# Mutations in a nanobody against a bacterial ribosomal subunit interface protein

The starting design was a 117-residue nanobody modelled against a helical face of a bacterial ribosomal subunit interface protein.

Target: MQMQINSDRNIGIDEARQAVITDSVESALGRFSEGITLLEVHLSDQNSDKKGGHDDIRCLLEARLEGHQPIAVAHRAADVDLAVEGATVRLIKLIKHSRERLREQQSQRTDPDPSAPEPEDES

Starting nanobody: EVQLVESGGGLVQPGGSLTLSCAASGFTFSSYRMAWYRQAPGKKRELVAFINIGGRTIYMDSVKGRFTISRDNAKNSVYLQMNSLRAEDTAVYYCAAGNFARGSSSWGQGTLVTVSS

The predicted pose of the binder on its target:
């Protein structure tokens, strides 16, 4: 699995921070990473100068699955670590769901395309 | 309840050494990735050192070769050995714990390290 981390310039993710994010996502995925050829991590700062900037960081994960439709998830949180963690948990859930649908399709051959919907964003 | 208590900060001369400790309680320590962060006055908090559950370490460039993070799962503790200290290392140092089940927002109150002649 290859991983690319992209962030808005005002987040300022240095090399050490990128390595920590990479280690954290790979460790959490474990065996679920075997089907992923590329994982893109997009971090955006939704912060404003206004008061009360809870859930300021959005993490979007886009996974390219060998032999399957790509999947995407998003999560918003107060900081980068929480945003990455929440998005990773959602990704694992979708990988599990995608694998269950594939097994059912091999038995039935009537299932529609399950990954057509746009990425979900938590609010 | 997750609790992190940093200790070992103080005043030290340039070139000196200090060992920071962080005692953890209220969670399964061996299942958490641990880190040290620091924040100097007027600056953003920055990652200093990280250690995963398997013992892999990651350091910011400016501290590589001078700082060493370690953990002792039997004592629920993480350490930061700081050698060859410089004035720019002056900051409040925070212990942090990360877990994908709970998030990484658990911080101690911090311990002040001042490097001055």

All structures and outcomes were computed, not measured, with each effect judged by comparing predicted interfaces. Numbering runs sequentially along each chain rather than by an antibody scheme.

The binder's framework L47 and CDR2 residues F50 and I58 covered a patch around target A16, A19 and V20, while binder N52 and R56 engaged target D23. In CDR3, F100 lay between the target segments carrying S24 and E85. Framework Y37 hydrogen-bonded to target R17, and framework D61 sat near the like-charged target E15. Each round mutated the template, meaning the best design so far.

## Round 1: R33H + I58V

R33H + I58V was predicted to be a large setback. In the template, CDR1 residue R33 had grazed target S24, and I58 had rested against target A16, A19 and V20. The variant could not be placed reliably. Valine may cover that nonpolar patch less well, but the two mutations were not separated.

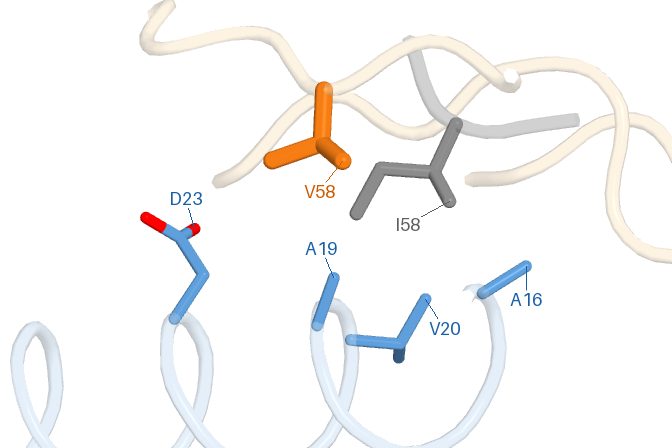
I58V beside target A16, A19, V20 and D23, with the old side chain gray, the new one orange and target residues blue. Here and below, any dashes link polar atoms that lie close in one sampled model; some don't hold up in repeat predictions, and the text doesn't count them.

## Round 2: R56L

R56L yielded a binder predicted to hold the target more loosely. R56 had formed a salt bridge with target D23, and the variant had no dependable pose. Leucine offers a carboxylate neither charge nor a side-chain hydrogen bond, which probably explains the loss.

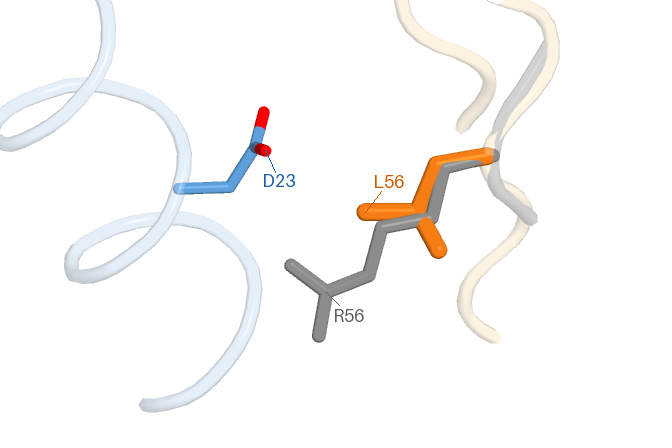
R56L beside target D23.

## Round 3: F100Y

The computed verdict on F100Y was stabilizing for binding, and the variant became the template. F100 had touched target S24, V25, A28, V84, E85 and T88. Tyrosine retained S24, V84 and E85 and added a hydrogen bond to the backbone of target D81, while binder A101 settled against target A28. The hydroxyl may have helped seat the loop while preserving aromatic packing.

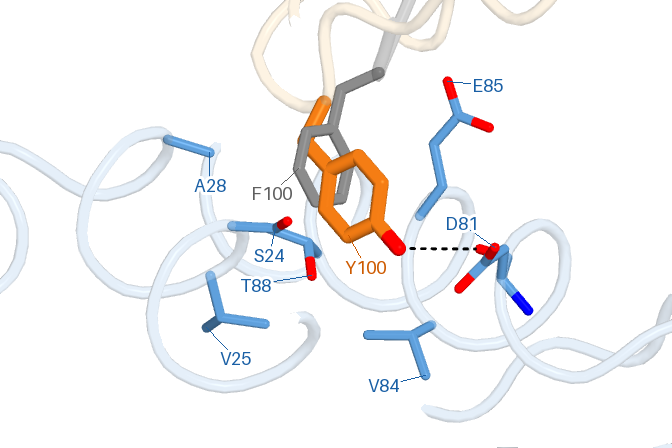
F100Y among target S24, V25, A28, D81, V84, E85 and T88.

## Round 4: G54N + Y100F

Carrying G54N + Y100F, the nanobody was expected to bind less readily. CDR2 position 54 made no consistent contact as either residue. Phenylalanine still lay against target S24, V84 and E85 and reached A28, but lacked the bond to D81. Binder A101 also left target A28, and binder S104 lost its backbone hydrogen bond to target E85. The reversion was the likelier cause, given round 3.

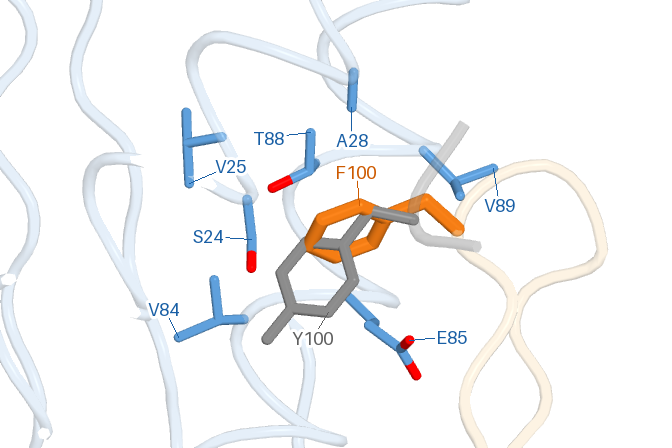
Y100F with nearby target residues including S24, A28, V84 and E85.

## Round 5: R33Y + G103K

Following R33Y + G103K, the modelled complex showed greatly impaired binding. R33 had leaned on target S24, and CDR3 residue G103 had brushed target E85 and V89. Lysine might have complemented E85, but no reliable pose emerged, leaving the contribution of each mutation unexplained.

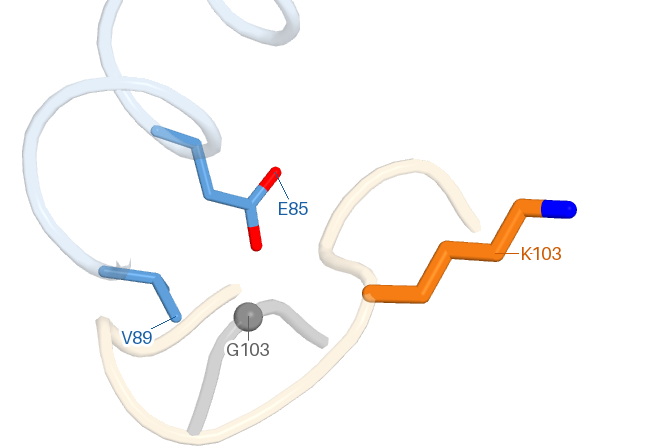
G103K near target E85 and V89, with the variant superimposed on the earlier pose.

## Round 6: N52P

N52P amounted to a major predicted setback. N52 had hydrogen-bonded to target D23, and the variant found no convincing placement. Proline cannot donate that bond and restricts the backbone, so it may also have distorted CDR2.

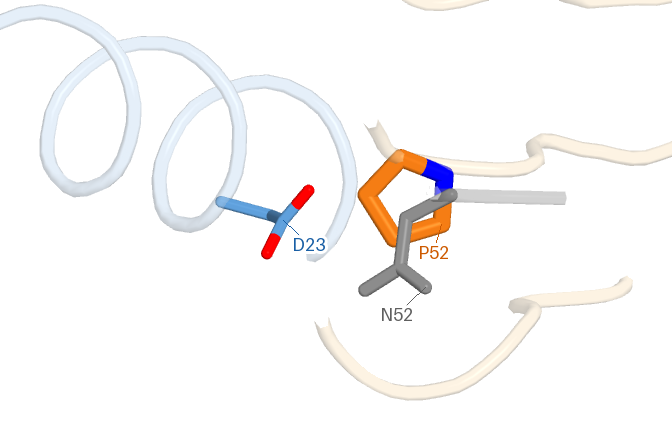
N52P beside target D23.

## Round 7: R33Q + S105N

R33Q + S105N gave a tighter binder in the prediction, and both mutations were carried forward. Where R33 had merely rested on target S24, Q33 formed a hydrogen bond, pairing a neutral amide with the serine. In CDR3, S105 had hydrogen-bonded to target E85, whereas N105 lay against target L82 and E85. Either exchange could have supplied the gain.

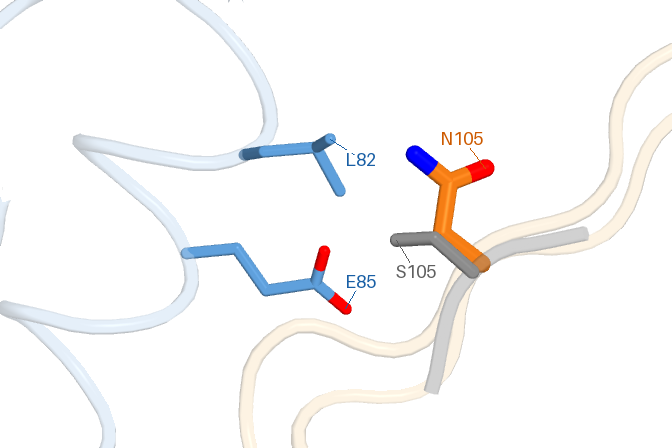
S105N beside target L82 and E85.

## Round 8: N99R + G103R

N99R + G103R was computed to destabilize binding. R103 replaced glycine's glancing contacts with a salt bridge to target D81, plus packing and a backbone hydrogen bond to target E85. Elsewhere in CDR3, R99 lost asparagine's faint touch on E85. Binder Y100 left target S24 and V84 for A28, which binder A101 no longer reached. This rearrangement apparently outweighed the new charge pair.

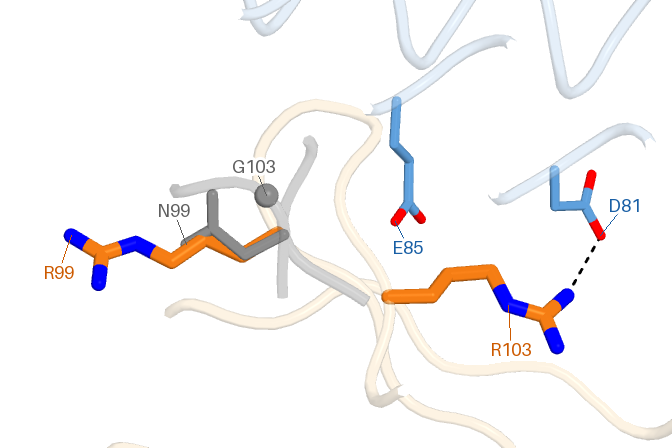
N99R + G103R near target D81 and E85, with the old binder superimposed on the new pose.

## Round 9: F50T

With F50T, the nanobody was predicted to bind far less readily. The F50 ring had covered target V20 and D23, and the variant could not be positioned with confidence. Threonine is probably too small and polar to fill that space.

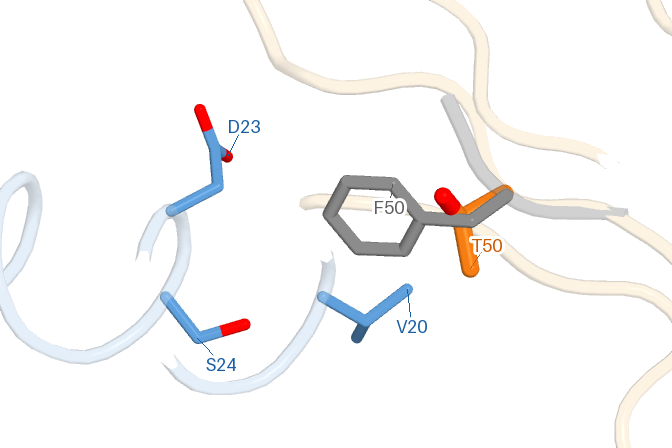
F50T near target V20, D23 and S24, with the variant overlaid on the earlier pose.

## Round 10: Q33L + S104T

After Q33L + S104T, predicted binding was severely impaired. Q33 had hydrogen-bonded to target S24, and S104 had made a backbone hydrogen bond to target E85. Leucine lacks the amide, and threonine's branching could strain CDR3, but without a trustworthy pose neither explanation could be checked.

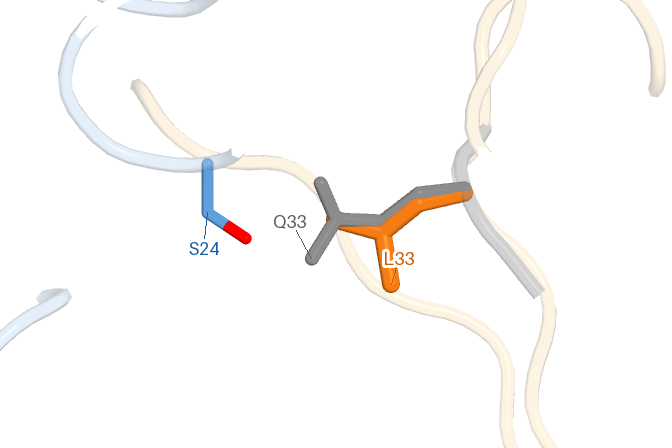
Q33L beside target S24, with the variant overlaid on the earlier pose.

## Round 11: R56Y + I58T

R56Y + I58T was a large computed setback. The pair removed the charge that had bridged to target D23 and put a smaller, polar side chain where isoleucine had met target A16, A19 and V20. No dependable pose was obtained, and both losses plausibly contributed.

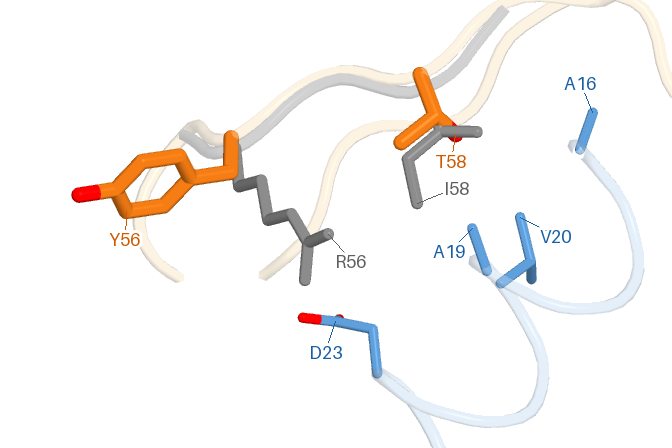
R56Y + I58T near target A16, A19, V20 and D23, with the variant placed on the earlier pose.

## Round 12: I58V + Y100F

I58V + Y100F yielded a much looser binder in the model. V58 kept isoleucine's partners, target A16, A19 and V20. The ring at binder position 100 moved from target S24, V25 and V84 to A28, T88 and V89, and a backbone hydrogen bond replaced its packing with E85. Binder A101 and N105 lost target A28 and L82, respectively, suggesting a poorly seated CDR3.

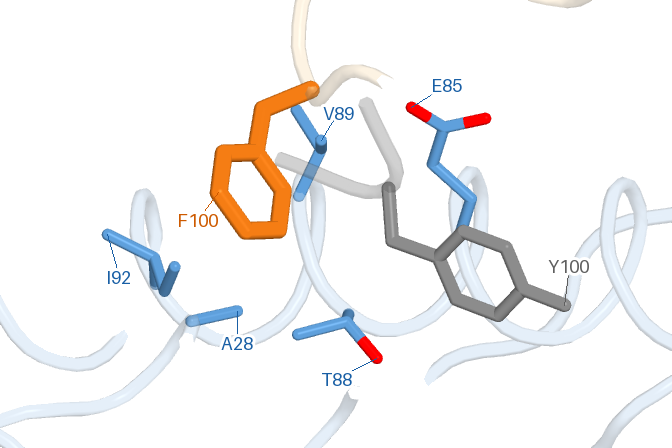
Y100F near target A28, E85, T88, V89 and I92, with the old binder overlaid on the new pose.

## Round 13: A101L + S104N

The predicted verdict on A101L + S104N was strongly destabilizing. L101 lay against target E85 instead of alanine's partner A28, and N104 lost serine's backbone hydrogen bond to E85. Binder Y37 lost the hydrogen bond it made to target D81 in this template, and binder N105 left target L82. The disturbance thus seemed to spread beyond the mutated sites.

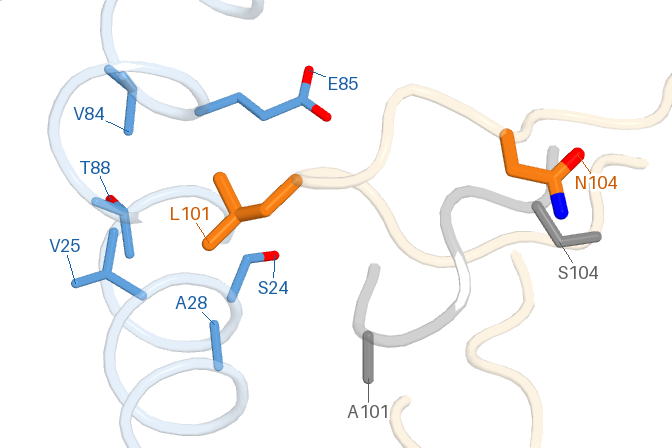
A101L + S104N near target residues including A28 and E85, with the old binder placed on the new pose.

## Round 14: A101L

Bearing A101L alone, the nanobody was expected to bind less readily. Leucine touched target A28 just as alanine had, so the contacts did not explain the decline, although extra bulk may fit poorly there. The milder loss than in round 13 suggested that S104N had added harm.

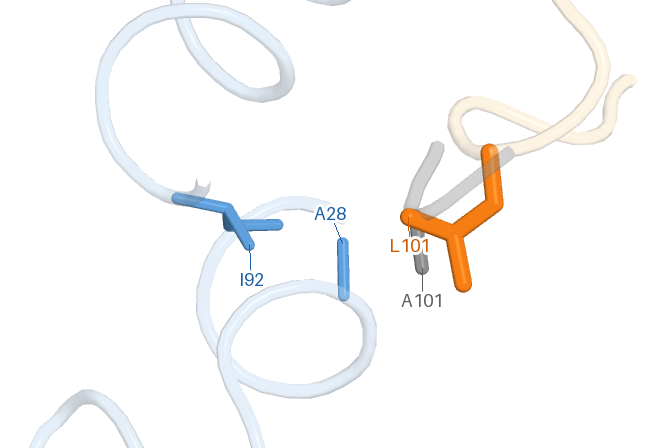
A101L beside target A28 and I92.

## Round 15: Y100F

Following Y100F alone, the complex showed impaired binding in the prediction. Both rings contacted target S24, V25, V84 and E85, but binder A101 lost target A28. Y100 showed no bond to target D81 in this template, so its advantage may lie in positioning the loop. The larger loss in round 12 implied an additional cost from I58V.

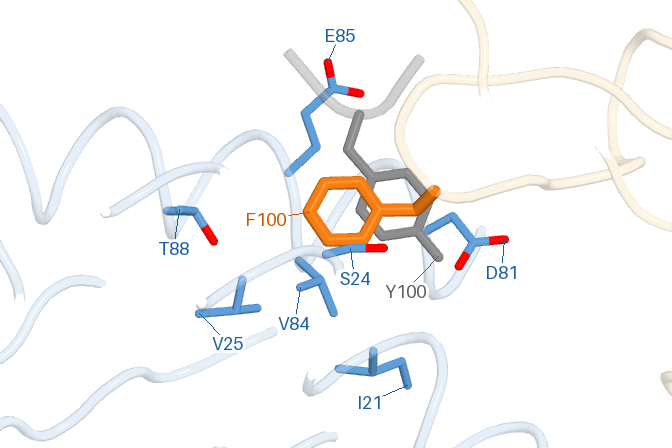
Y100F near target residues including S24, V25, V84 and E85, with the old binder overlaid on the new pose.

## Round 16: Y100H

Y100H was predicted to be a severe setback. Tyrosine had spanned target S24, V25, V84 and E85, whereas histidine only grazed E85. Packing of binder N52 against target D23 and binder A101 against target A28 also disappeared. The smaller, more polar ring probably could not bridge the two helical segments.

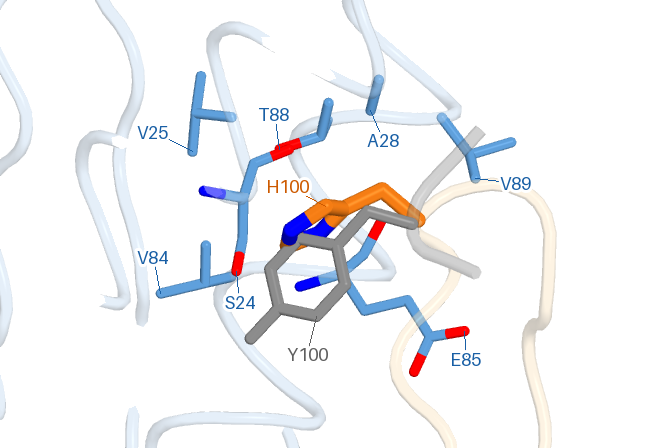
Y100H among target residues including S24, V25, V84 and E85.

## Round 17: F50Y + Y100R

F50Y + Y100R produced a looser modelled binder. Y50 preserved the packing against target V20 and D23 and added a hydrogen bond to D23, but R100 retained none of tyrosine's contacts. The pose shifted, and binder Q33, A101 and N105 lost their interactions with target S24, A28 and L82, respectively. Losing the ring at 100 was a plausible cause, though not isolated.

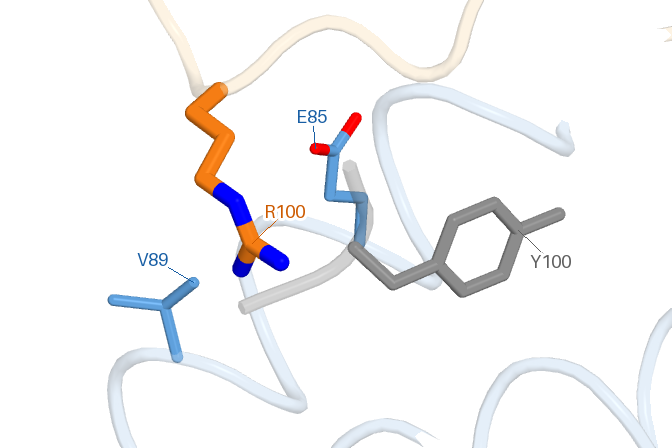
Y100R near target E85 and V89, with the old binder superimposed on the new pose.

## Round 18: F50M + Y100W

F50M + Y100W was computed to be strongly destabilizing for binding. Flexible methionine replaced the ring over target V20 and D23, and bulkier tryptophan replaced the tyrosine between target S24 and V84. Either could have spoiled the fit, but the variant's placement was too uncertain to tell.

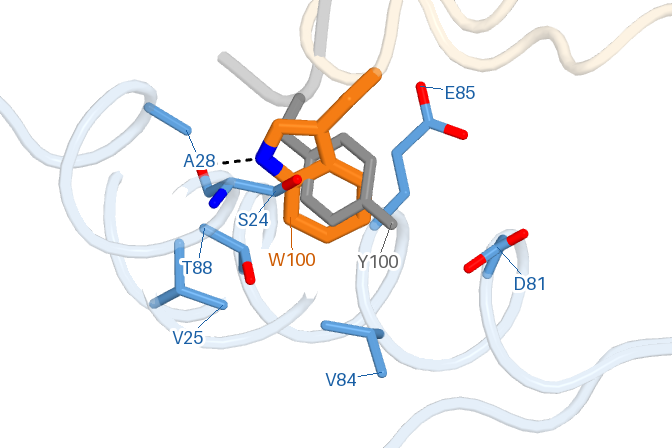
Y100W among target residues including S24, V25, D81, V84 and E85.

## Round 19: S104H + N105S

With S104H + N105S, the nanobody was predicted to bind more readily, and both mutations were kept. H104 preserved the backbone hydrogen bond to target E85. The restored S105 traded asparagine's packing against target L82 and E85 for a hydrogen bond to E85. Two bonds to this glutamate may have helped, but neither mutation was tested alone, and the contacts revealed no role for the histidine ring.

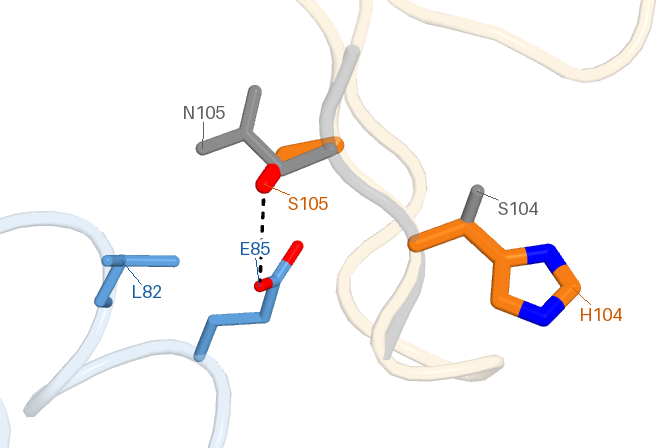
S104H + N105S beside target L82 and E85.

## The resulting design: R33Q + F100Y + S104H

The round 19 variant was the best overall, with a confidently modelled interface and far better predicted binding than the start.

Final nanobody: EVQLVESGGGLVQPGGSLTLSCAASGFTFSSYQMAWYRQAPGKKRELVAFINIGGRTIYMDSVKGRFTISRDNAKNSVYLQMNSLRAEDTAVYYCAAGNYARGHSSWGQGTLVTVSS

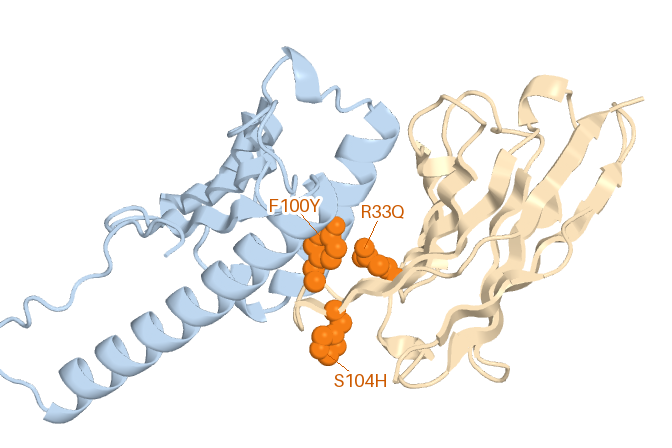
The final complex, with the target pale blue, the binder pale orange and side chains differing from the start as orange spheres.

## What the predictions favor

Over target A16, A19 and V20, the predictions favor nonpolar cover from binder I58 and an aromatic F50, alongside the untested L47. Target D23 is best served by a hydrogen-bond donor at binder 52 and a positive charge at 56, while glutamine at binder 33 appears to suit target S24.

In CDR3, they favor tyrosine at 100 spanning the two helical segments, a small alanine at 101 against target A28, and hydrogen bonds from 104 and 105 to target E85. The evidence for Q33, H104 and S105 comes only from paired mutations.

They disfavor shrinking binder 50 or 58, proline at 52, an uncharged residue at 56, leucine at 101, and phenylalanine or histidine at 100. Even a new salt bridge or hydrogen bond brought no predicted gain when the packing of Y100 and A101 was disrupted.